# Mutational analysis of a nanobody designed against a DUF1934 protein

The target was a DUF1934 domain-containing protein from Prevotellamassilia.

Target sequence: MKKIKIESSLLTHTEHGEERIENQTEGHCEVGEHGVRLTFDELEENRHTVWVIADGLAECRRSGDVTSRFVFVPQRMLEAPYVIHGQTLPMQLYTHALSLKLSPKGGRCEIRYTLLQGGQAVADNHLELRFTFL

Starting nanobody, numbered sequentially along the chain: QVQLAESGGGLVQPGGSLRLSCSASGGLDGIDSVGWYRQAPGKQRELVASILLYREITTNYADSVKGRFTISRDNVEKRVYLEMNNLKPEDTAVYYCNALRYLREYWGQGTQVTVSS

A model of the two together, with the target as the first chain:
């Protein structure tokens, strides 16, 4: 496992307009034969995030103040229940595109997806996740 | 881009009552859930009450406030309230609202509640 800097940029479009959210933190990366596993804590270590990213598949698990499991498979709509505030939101996501590029210095993952609530599209999202070995 | 503002904090005697208000820029349109948190000095922030605004309205309370606190929303859907009754010194904290819209979280600046003789 190697220590990494993780940078994320989410561009989200909803009926309320466009918003870009950027974050930076540190975490760990494990490089396997088929992809990478990224782990990090967010905001005061109340949220633990694990990404598993491979060709054609990404999974994001969160635990702590949020519980979620997002699975991204191109051209698939998957259930993505989201638990926050002690409440469960029945969410779905549809993945339009997923790419992973690796280099000796780190990697970049891009995901374009639609977020749905009760089967209705509510956001179009473009996530860029970049990690750099420290 | 939701900006949240809390109000209604202050100094109150034990056994007293306060009503906190959380307002969101643009009203509550698209807000899925609101949680009230509190943080006392030297302690971790904790969820005390929440209200789900998506589909069926449901509420949730921490055991320490159950029966004393009530979370609700304004009928014109601009605000979420936390009514705090029978306040105790251990309820002293900064209270924050957290709103969720399409899985995007927004935090208020906090309002101080002090329960002291």
């Amino acid at each position: 496992m190697k220590k990494i800097k993780i940078e994320s940029s989410l561009l989200t479009h909803t009926e309320h307009g466009e918003e870009r959210i950027e974050n930076q933190t540190e975490g760990h990366c494990e490089v396997g034969e088929h992809g990478v596993r990224l782990t990090f804590d967010e905001l005061e270590e109340n949220r633990h995030t694990v990404w598993v990213i491979a060709d054609g598949l990404a999974e994001c698990r969160r635990s702590g103040d949020v519980t979620s499991r997002f699975v991204f498979v191109p051209q698939r709509m998957l259930e993505a229940p989201y638990v926050i505030h002690g409440q469960t939101l029945p969410m779905q996501l549809y993945t339009h595109a997923l790419s992973l590029k690796l280099s000796p210095k780190g990697g970049r993952c891009e995901i374009r997806y639609t977020l749905l609530q009760g089967g209705q599209a509510v956001a179009d999202n473009h996530l860029e996740l970049r990690f750099t070995f420290l | 881009q939701v900006q949240l503002a809390e109000s209604g904090g202050g100094l109150v005697q034990p056994g007293g009552s306060l009503r906190l208000s959380c307002s969101a820029s643009g009203g509550l349109d698209g807000i899925d859930s609101v949680g009230w948190y509190r943080q006392a000095p030297g302690k971790q922030r904790e969820l005390v009450a929440s209200i789900l605004l998506y589909r069926e309205i449901t509420t949730n309370y921490a055991d320490s406030v159950k029966g004393r606190f009530t979370i609700s929303r304004d009928n014109v859907e601009k605000r979420v309230y936390l009514e705090m009754n029978n306040l105790k010194p251990e309820d002293t904290a900064v209270y924050y609202c957290n709103a969720l819209r399409y899985l995007r979280e927004y935090w208020g600046q906090g309002t101080q509640v002090t329960v002291s003789s």

All structures and binding effects are computed estimates and await experimental confirmation.

## 1. Position 100

Alanine in place of Leu100, in CDR3, yielded a tighter predicted binder, which became the template. Leucine had packed against target Tyr82, Ile84 and Leu89, whereas alanine only grazed Ile84 and His85. Binder Ser33 now packed on His85, so the smaller side chain may have let that histidine settle against the nanobody.

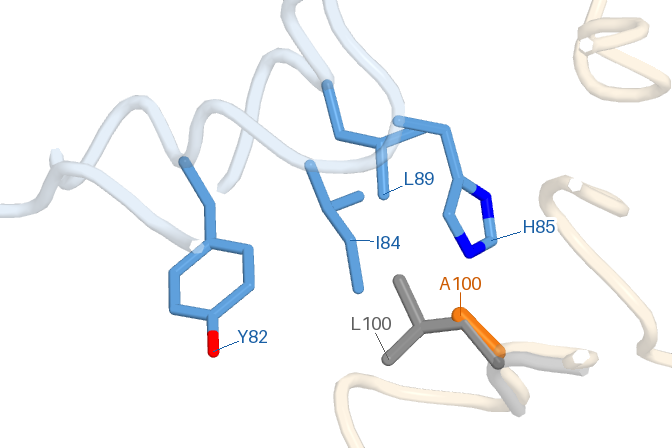
Alanine in place of Leu100 near target Tyr82, Ile84, His85 and Leu89, with the old side chain gray, the new one orange and target residues blue. Each close-up shows one of several predicted models, with close polar atoms joined by dashes; some don't hold up in repeat predictions, and the text doesn't count them.

## 2. Position 33

With arginine in place of Ser33, in CDR1, predicted binding diminished. Serine had hydrogen-bonded to target His85; arginine lay against Ile84 instead. Binder Ser50 and Asn98 also lost their bonds to His85, although Tyr37 gained one. The long side chain probably disrupted the polar cradle around the histidine.

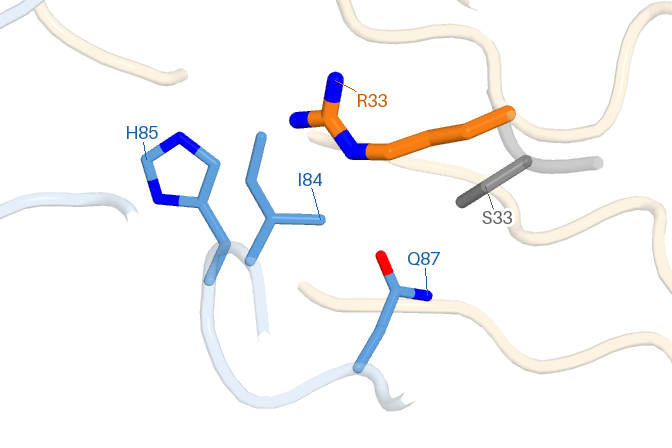
Arginine in place of Ser33, with target Ile84, His85 and Gln87.

## 3. Positions 32 and 52

Asparagine in place of both Asp32 and Leu52 weakened predicted affinity. Asn32 kept the aspartate's contacts with target Leu89 and Gln117, while Asn52, in CDR2, traded packing on Leu89 for a hydrogen bond to Gln87. Binder Tyr102 lost its bond to target Glu15. Reduced nonpolar contact may have contributed, but neither mutation was tested alone.

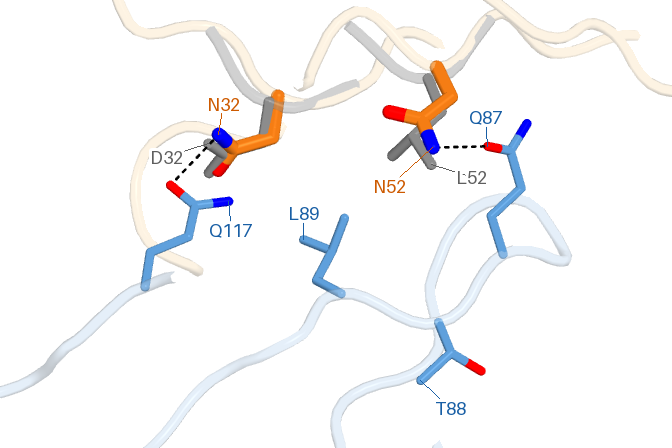
Asparagine in place of Asp32 and Leu52, with target Gln87, Leu89 and Gln117.

## 4. Positions 54 and 102

Glycine in place of Tyr54, with glutamate in place of Tyr102, gave a much looser predicted binder. Position 54 lost its packing on target Pro90 and Gln117 and its bond to the Gly118 backbone. Glu102 still touched target Thr14 but left Val122 and Glu15, whose negative charge may have repelled it.

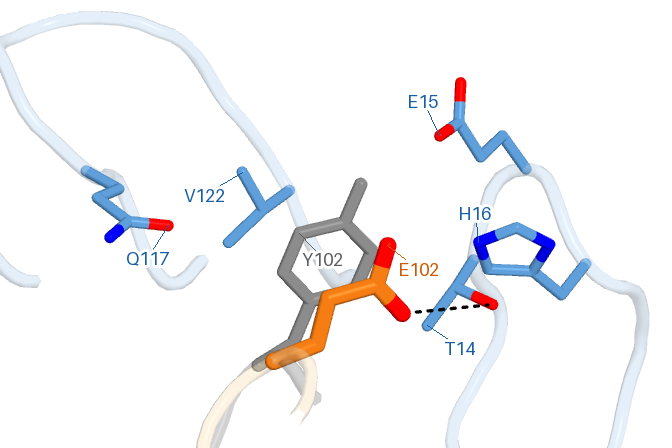
Glutamate in place of Tyr102, with target Thr14, Glu15 and Val122.

## 5. Positions 50 and 52

In the variant with arginine in place of Ser50 and asparagine in place of Leu52, modelled binding fell. Arg50 touched target His85 but lacked the serine's hydrogen bonds to its backbone and to Gln87, and Asn52 again left Leu89. Binder Ser33 and Leu47 lost His85 while Tyr37 and Glu105 bonded to it, suggesting a less favorable rearrangement.

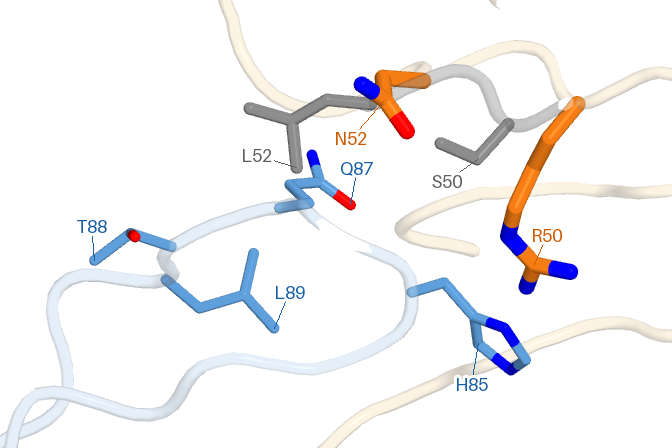
Arginine in place of Ser50 and asparagine in place of Leu52, with target His85, Gln87 and Leu89.

## 6. Positions 34 and 59

Histidine in place of Val34, with arginine in place of Thr59, sharply weakened predicted affinity. Both original residues had only brushed the target, so direct contacts explain little. Binder Ser33 lost its hold on target His85, which may reflect distortion of CDR1.

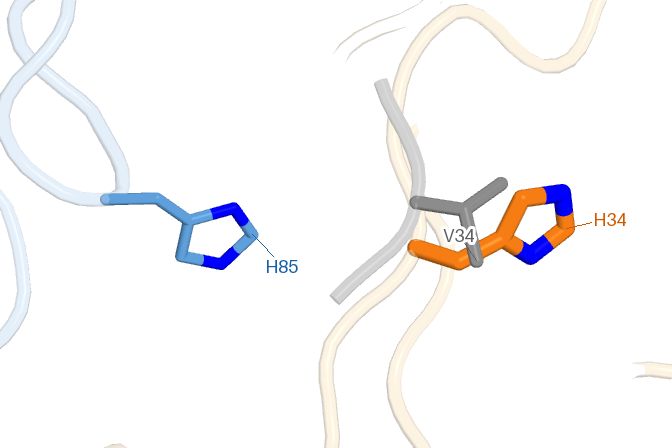
Histidine in place of Val34, with target His85.

## 7. Positions 54 and 103

Methionine in place of Tyr54 and tryptophan in place of Leu103 yielded a far looser predicted binder. Methionine packed on target Leu89, Pro90 and Gln117 but lost the bond to Gly118. Leucine had occupied a hydrophobic pocket of target Phe70, Tyr82, Met91 and Leu115. Tryptophan, perhaps too large for it, shifted toward Leu10 and Thr12, although its backbone bonded to Tyr82.

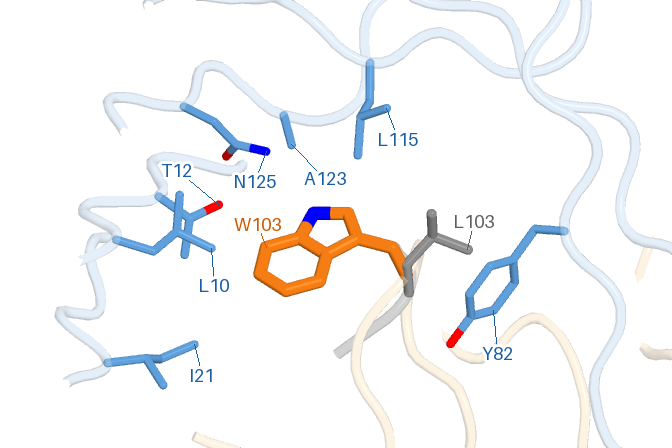
Tryptophan in place of Leu103, with target Leu10, Thr12, Tyr82 and Leu115.

## 8. Positions 55 and 101

With alanine in place of Arg55 and tyrosine in place of Arg101, computed binding diminished. Arg55 had been marginal, and Tyr101 packed on target His16 as arginine had. Binder Tyr102 lost its bond to target Glu15, but the contacts offered no clear explanation.

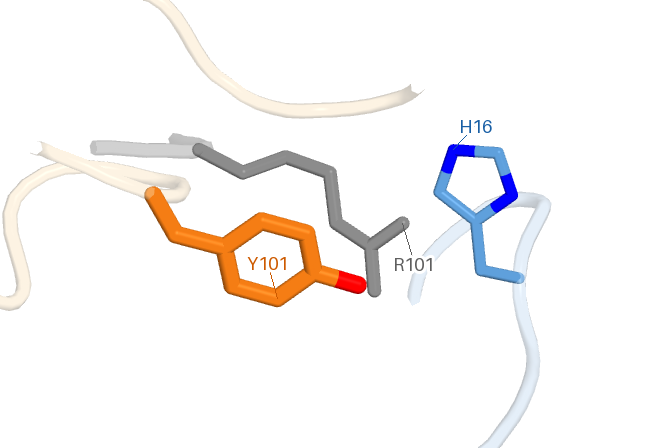
Tyrosine in place of Arg101, with target His16.

## 9. Position 103

Proline in place of Leu103 lowered predicted affinity. It left the hydrophobic pocket for target Leu10, Thr12 and Ile21, and binder Tyr102 lost target Thr14 and Glu15. The constrained proline backbone probably reshaped the loop.

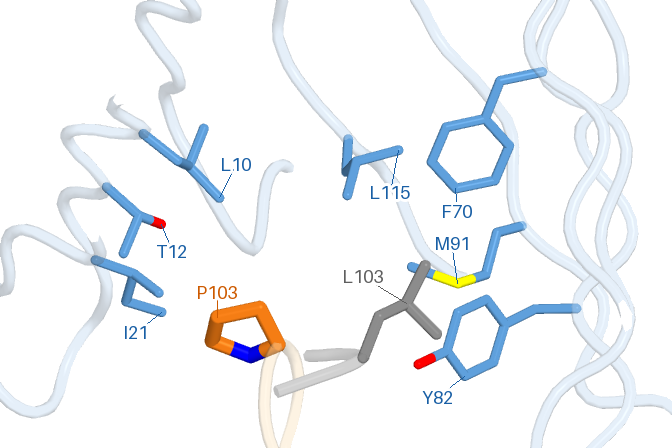
Proline in place of Leu103, with target Leu10, Thr12, Ile21, Phe70, Tyr82, Met91 and Leu115.

## 10. Position 104

Leucine in place of Arg104, in CDR3, produced a tighter predicted binder and was carried into the template. The salt bridge to target Glu19 disappeared, while packing on Ile21 remained. A nonpolar neighbor for the isoleucine was apparently worth more than the ion pair, which must compete with water.

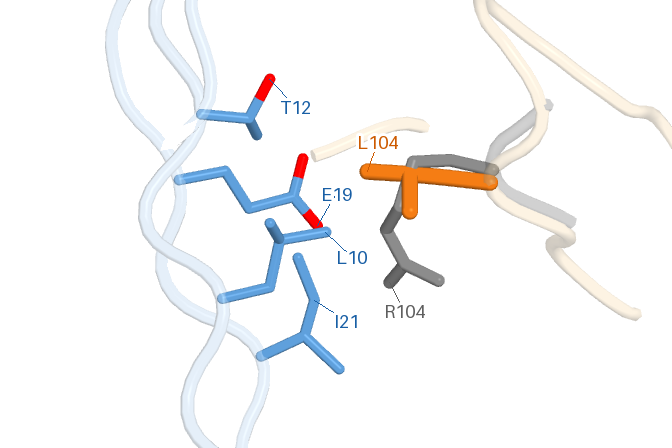
Leucine in place of Arg104, with target Glu19 and Ile21.

## 11. Positions 32 and 52

With serine in place of Asp32 and methionine in place of Leu52, predicted binding was preserved, and the template stood. Serine retained the packing on target Leu89 and the bond to Gln117, suggesting that this contact needed no charge. Methionine kept Leu89 and also reached Gln87.

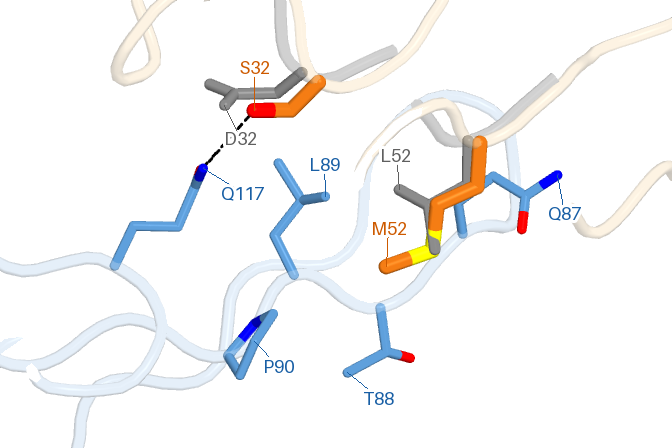
Serine in place of Asp32 and methionine in place of Leu52, with target Gln87, Leu89 and Gln117.

## 12. Positions 103 and 105

Valine in place of Leu103, with aspartate in place of Glu105, improved predicted affinity, and both entered the template. Valine kept the pocket contacts and added a backbone hydrogen bond to target Tyr82. The shorter aspartate retained the salt bridge to target Arg47 and packing on Ile84, while standing clear of the like-charged Asp65. Binder Asp29 also moved away from target Glu15. Closer fit, reduced repulsion or both may have helped.

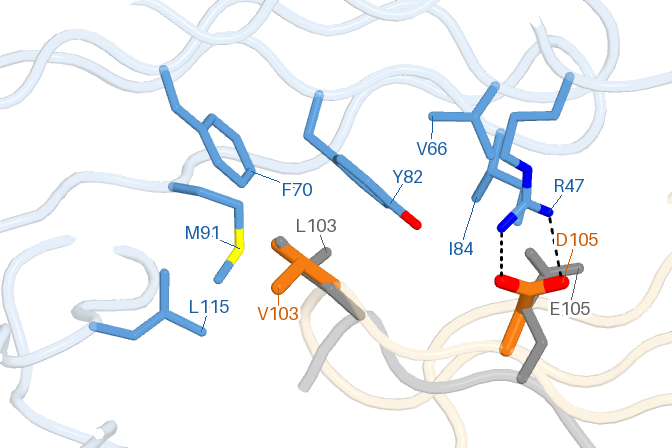
Valine in place of Leu103 and aspartate in place of Glu105, with target Arg47, Phe70, Tyr82, Ile84, Met91 and Leu115.

## 13. Position 54

Histidine in place of Tyr54 yielded a looser predicted binder. Tyrosine had rested on target Pro90 and Gln117, whereas histidine merely skimmed Leu89. The smaller, more polar ring seemed unable to cover this surface.

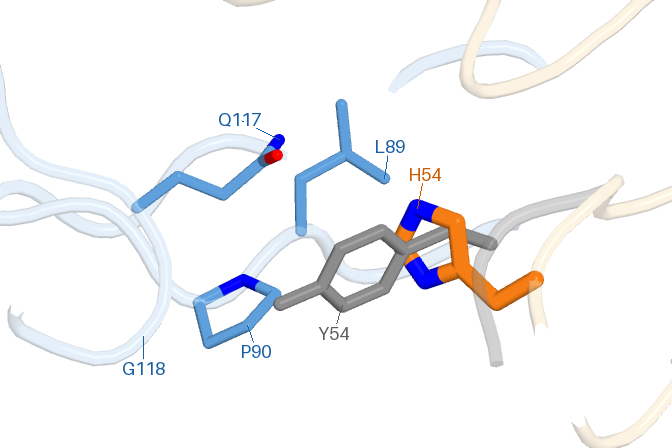
Histidine in place of Tyr54, with target Leu89, Pro90 and Gln117.

## 14. Position 52

With phenylalanine in place of Leu52, modelled binding was about the same, and leucine was retained. Leucine by now packed only on target Gln87, and the ring added Leu89. Binder Ser50 and Thr58 lost hydrogen bonds to Gln87, possibly offsetting that gain.

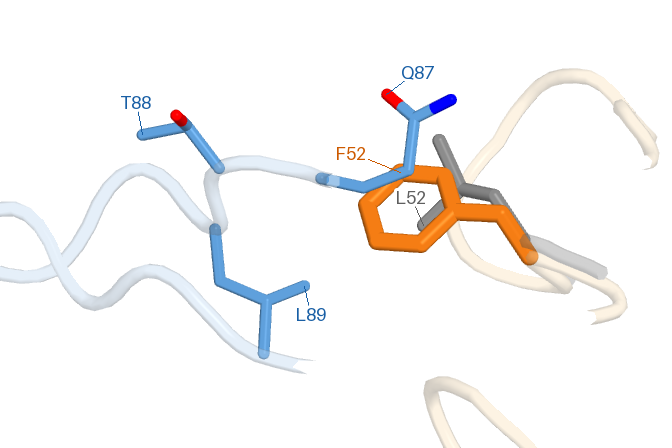
Phenylalanine in place of Leu52, with target Gln87 and Leu89.

## 15. Position 106

Lysine in place of Tyr106, at the end of CDR3, weakened predicted affinity. Tyrosine had both packed on and hydrogen-bonded to target Glu19. Despite its complementary charge, the flexible lysine made no lasting contact with the target.

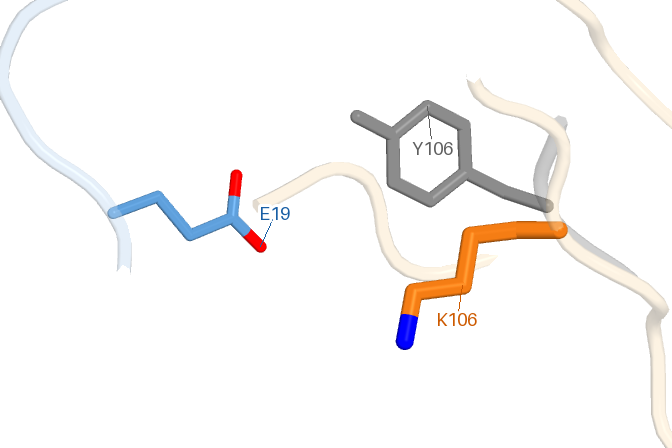
Lysine in place of Tyr106, with target Glu19.

## 16. Position 106

Asparagine in place of Tyr106 gave a looser predicted binder. It too lost target Glu19, and binder Tyr102 slipped off target His16 and Gln117. Together, the two variants suggested that the tyrosine's reach and rigid ring mattered more than polarity alone.

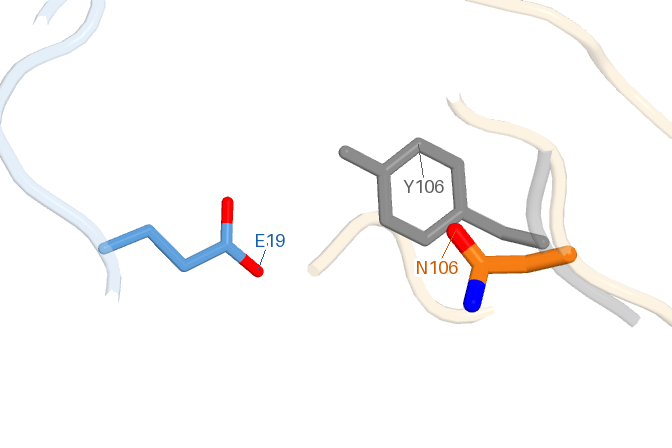
Asparagine in place of Tyr106, with target Glu19.

## 17. Position 101

With serine in place of Arg101, predicted binding diminished greatly. The nanobody shifted on the target, and position 101 left His16 to lie loosely near Arg62, Val66 and Ile84. Binder Asp32 lost its bond to target Gln117, and Tyr54 left Pro90. Arginine may therefore have helped to fix the binding orientation.

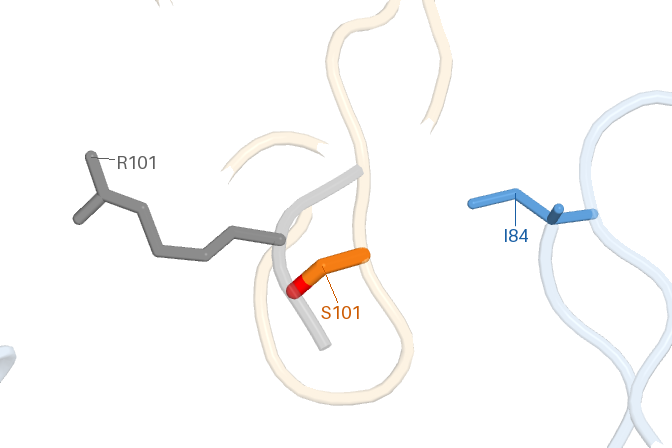
Serine in place of Arg101, with target Ile84 and the old binder laid onto the new pose.

## Final design and requirements of the target

The best design was variant 12, carrying Ala100, Val103, Leu104 and Asp105. Its predicted binding was far better than that of the starting nanobody, and its interface was modelled with confidence.

Final sequence: QVQLAESGGGLVQPGGSLRLSCSASGGLDGIDSVGWYRQAPGKQRELVASILLYREITTNYADSVKGRFTISRDNVEKRVYLEMNNLKPEDTAVYYCNAARYVLDYWGQGTQVTVSS

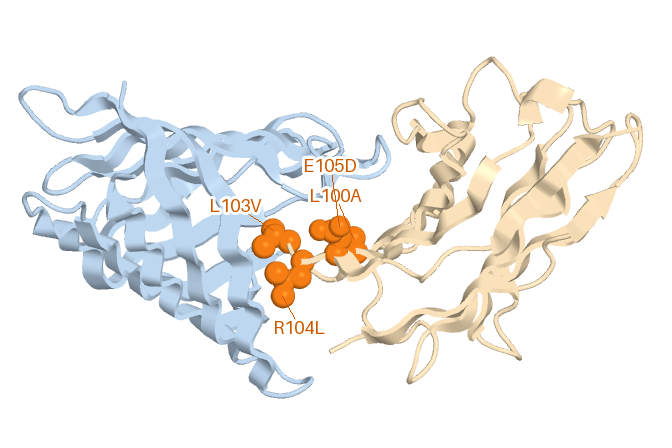
The final complex, with the target pale blue, the binder pale orange and side chains that differ from the start as orange spheres.

The predictions favored small polar side chains around target His85 and Gln87, supplied by binder Ser33, Ser50 and Asn98, with a small residue at 100. They favored a compact aliphatic residue at binder position 103 for the pocket of Phe70, Tyr82, Met91 and Leu115, leucine at 104 against Ile21, and a short acid at 105 facing Arg47. The best models retained binder Tyr54 on target Pro90 and Gln117, Tyr102 on Thr14 and Val122, Tyr106 on Glu19, and Arg101 on His16. Binder position 32 accepted aspartate or serine, and 52 accepted several nonpolar residues.

The predictions argued against bulky residues near target His85, proline or probably tryptophan at binder position 103, and replacing the contacting tyrosines or Arg101. Charge complementarity alone was a poor guide, since target Glu19 was better served by tyrosine at 106 than by lysine, and its salt bridge proved dispensable.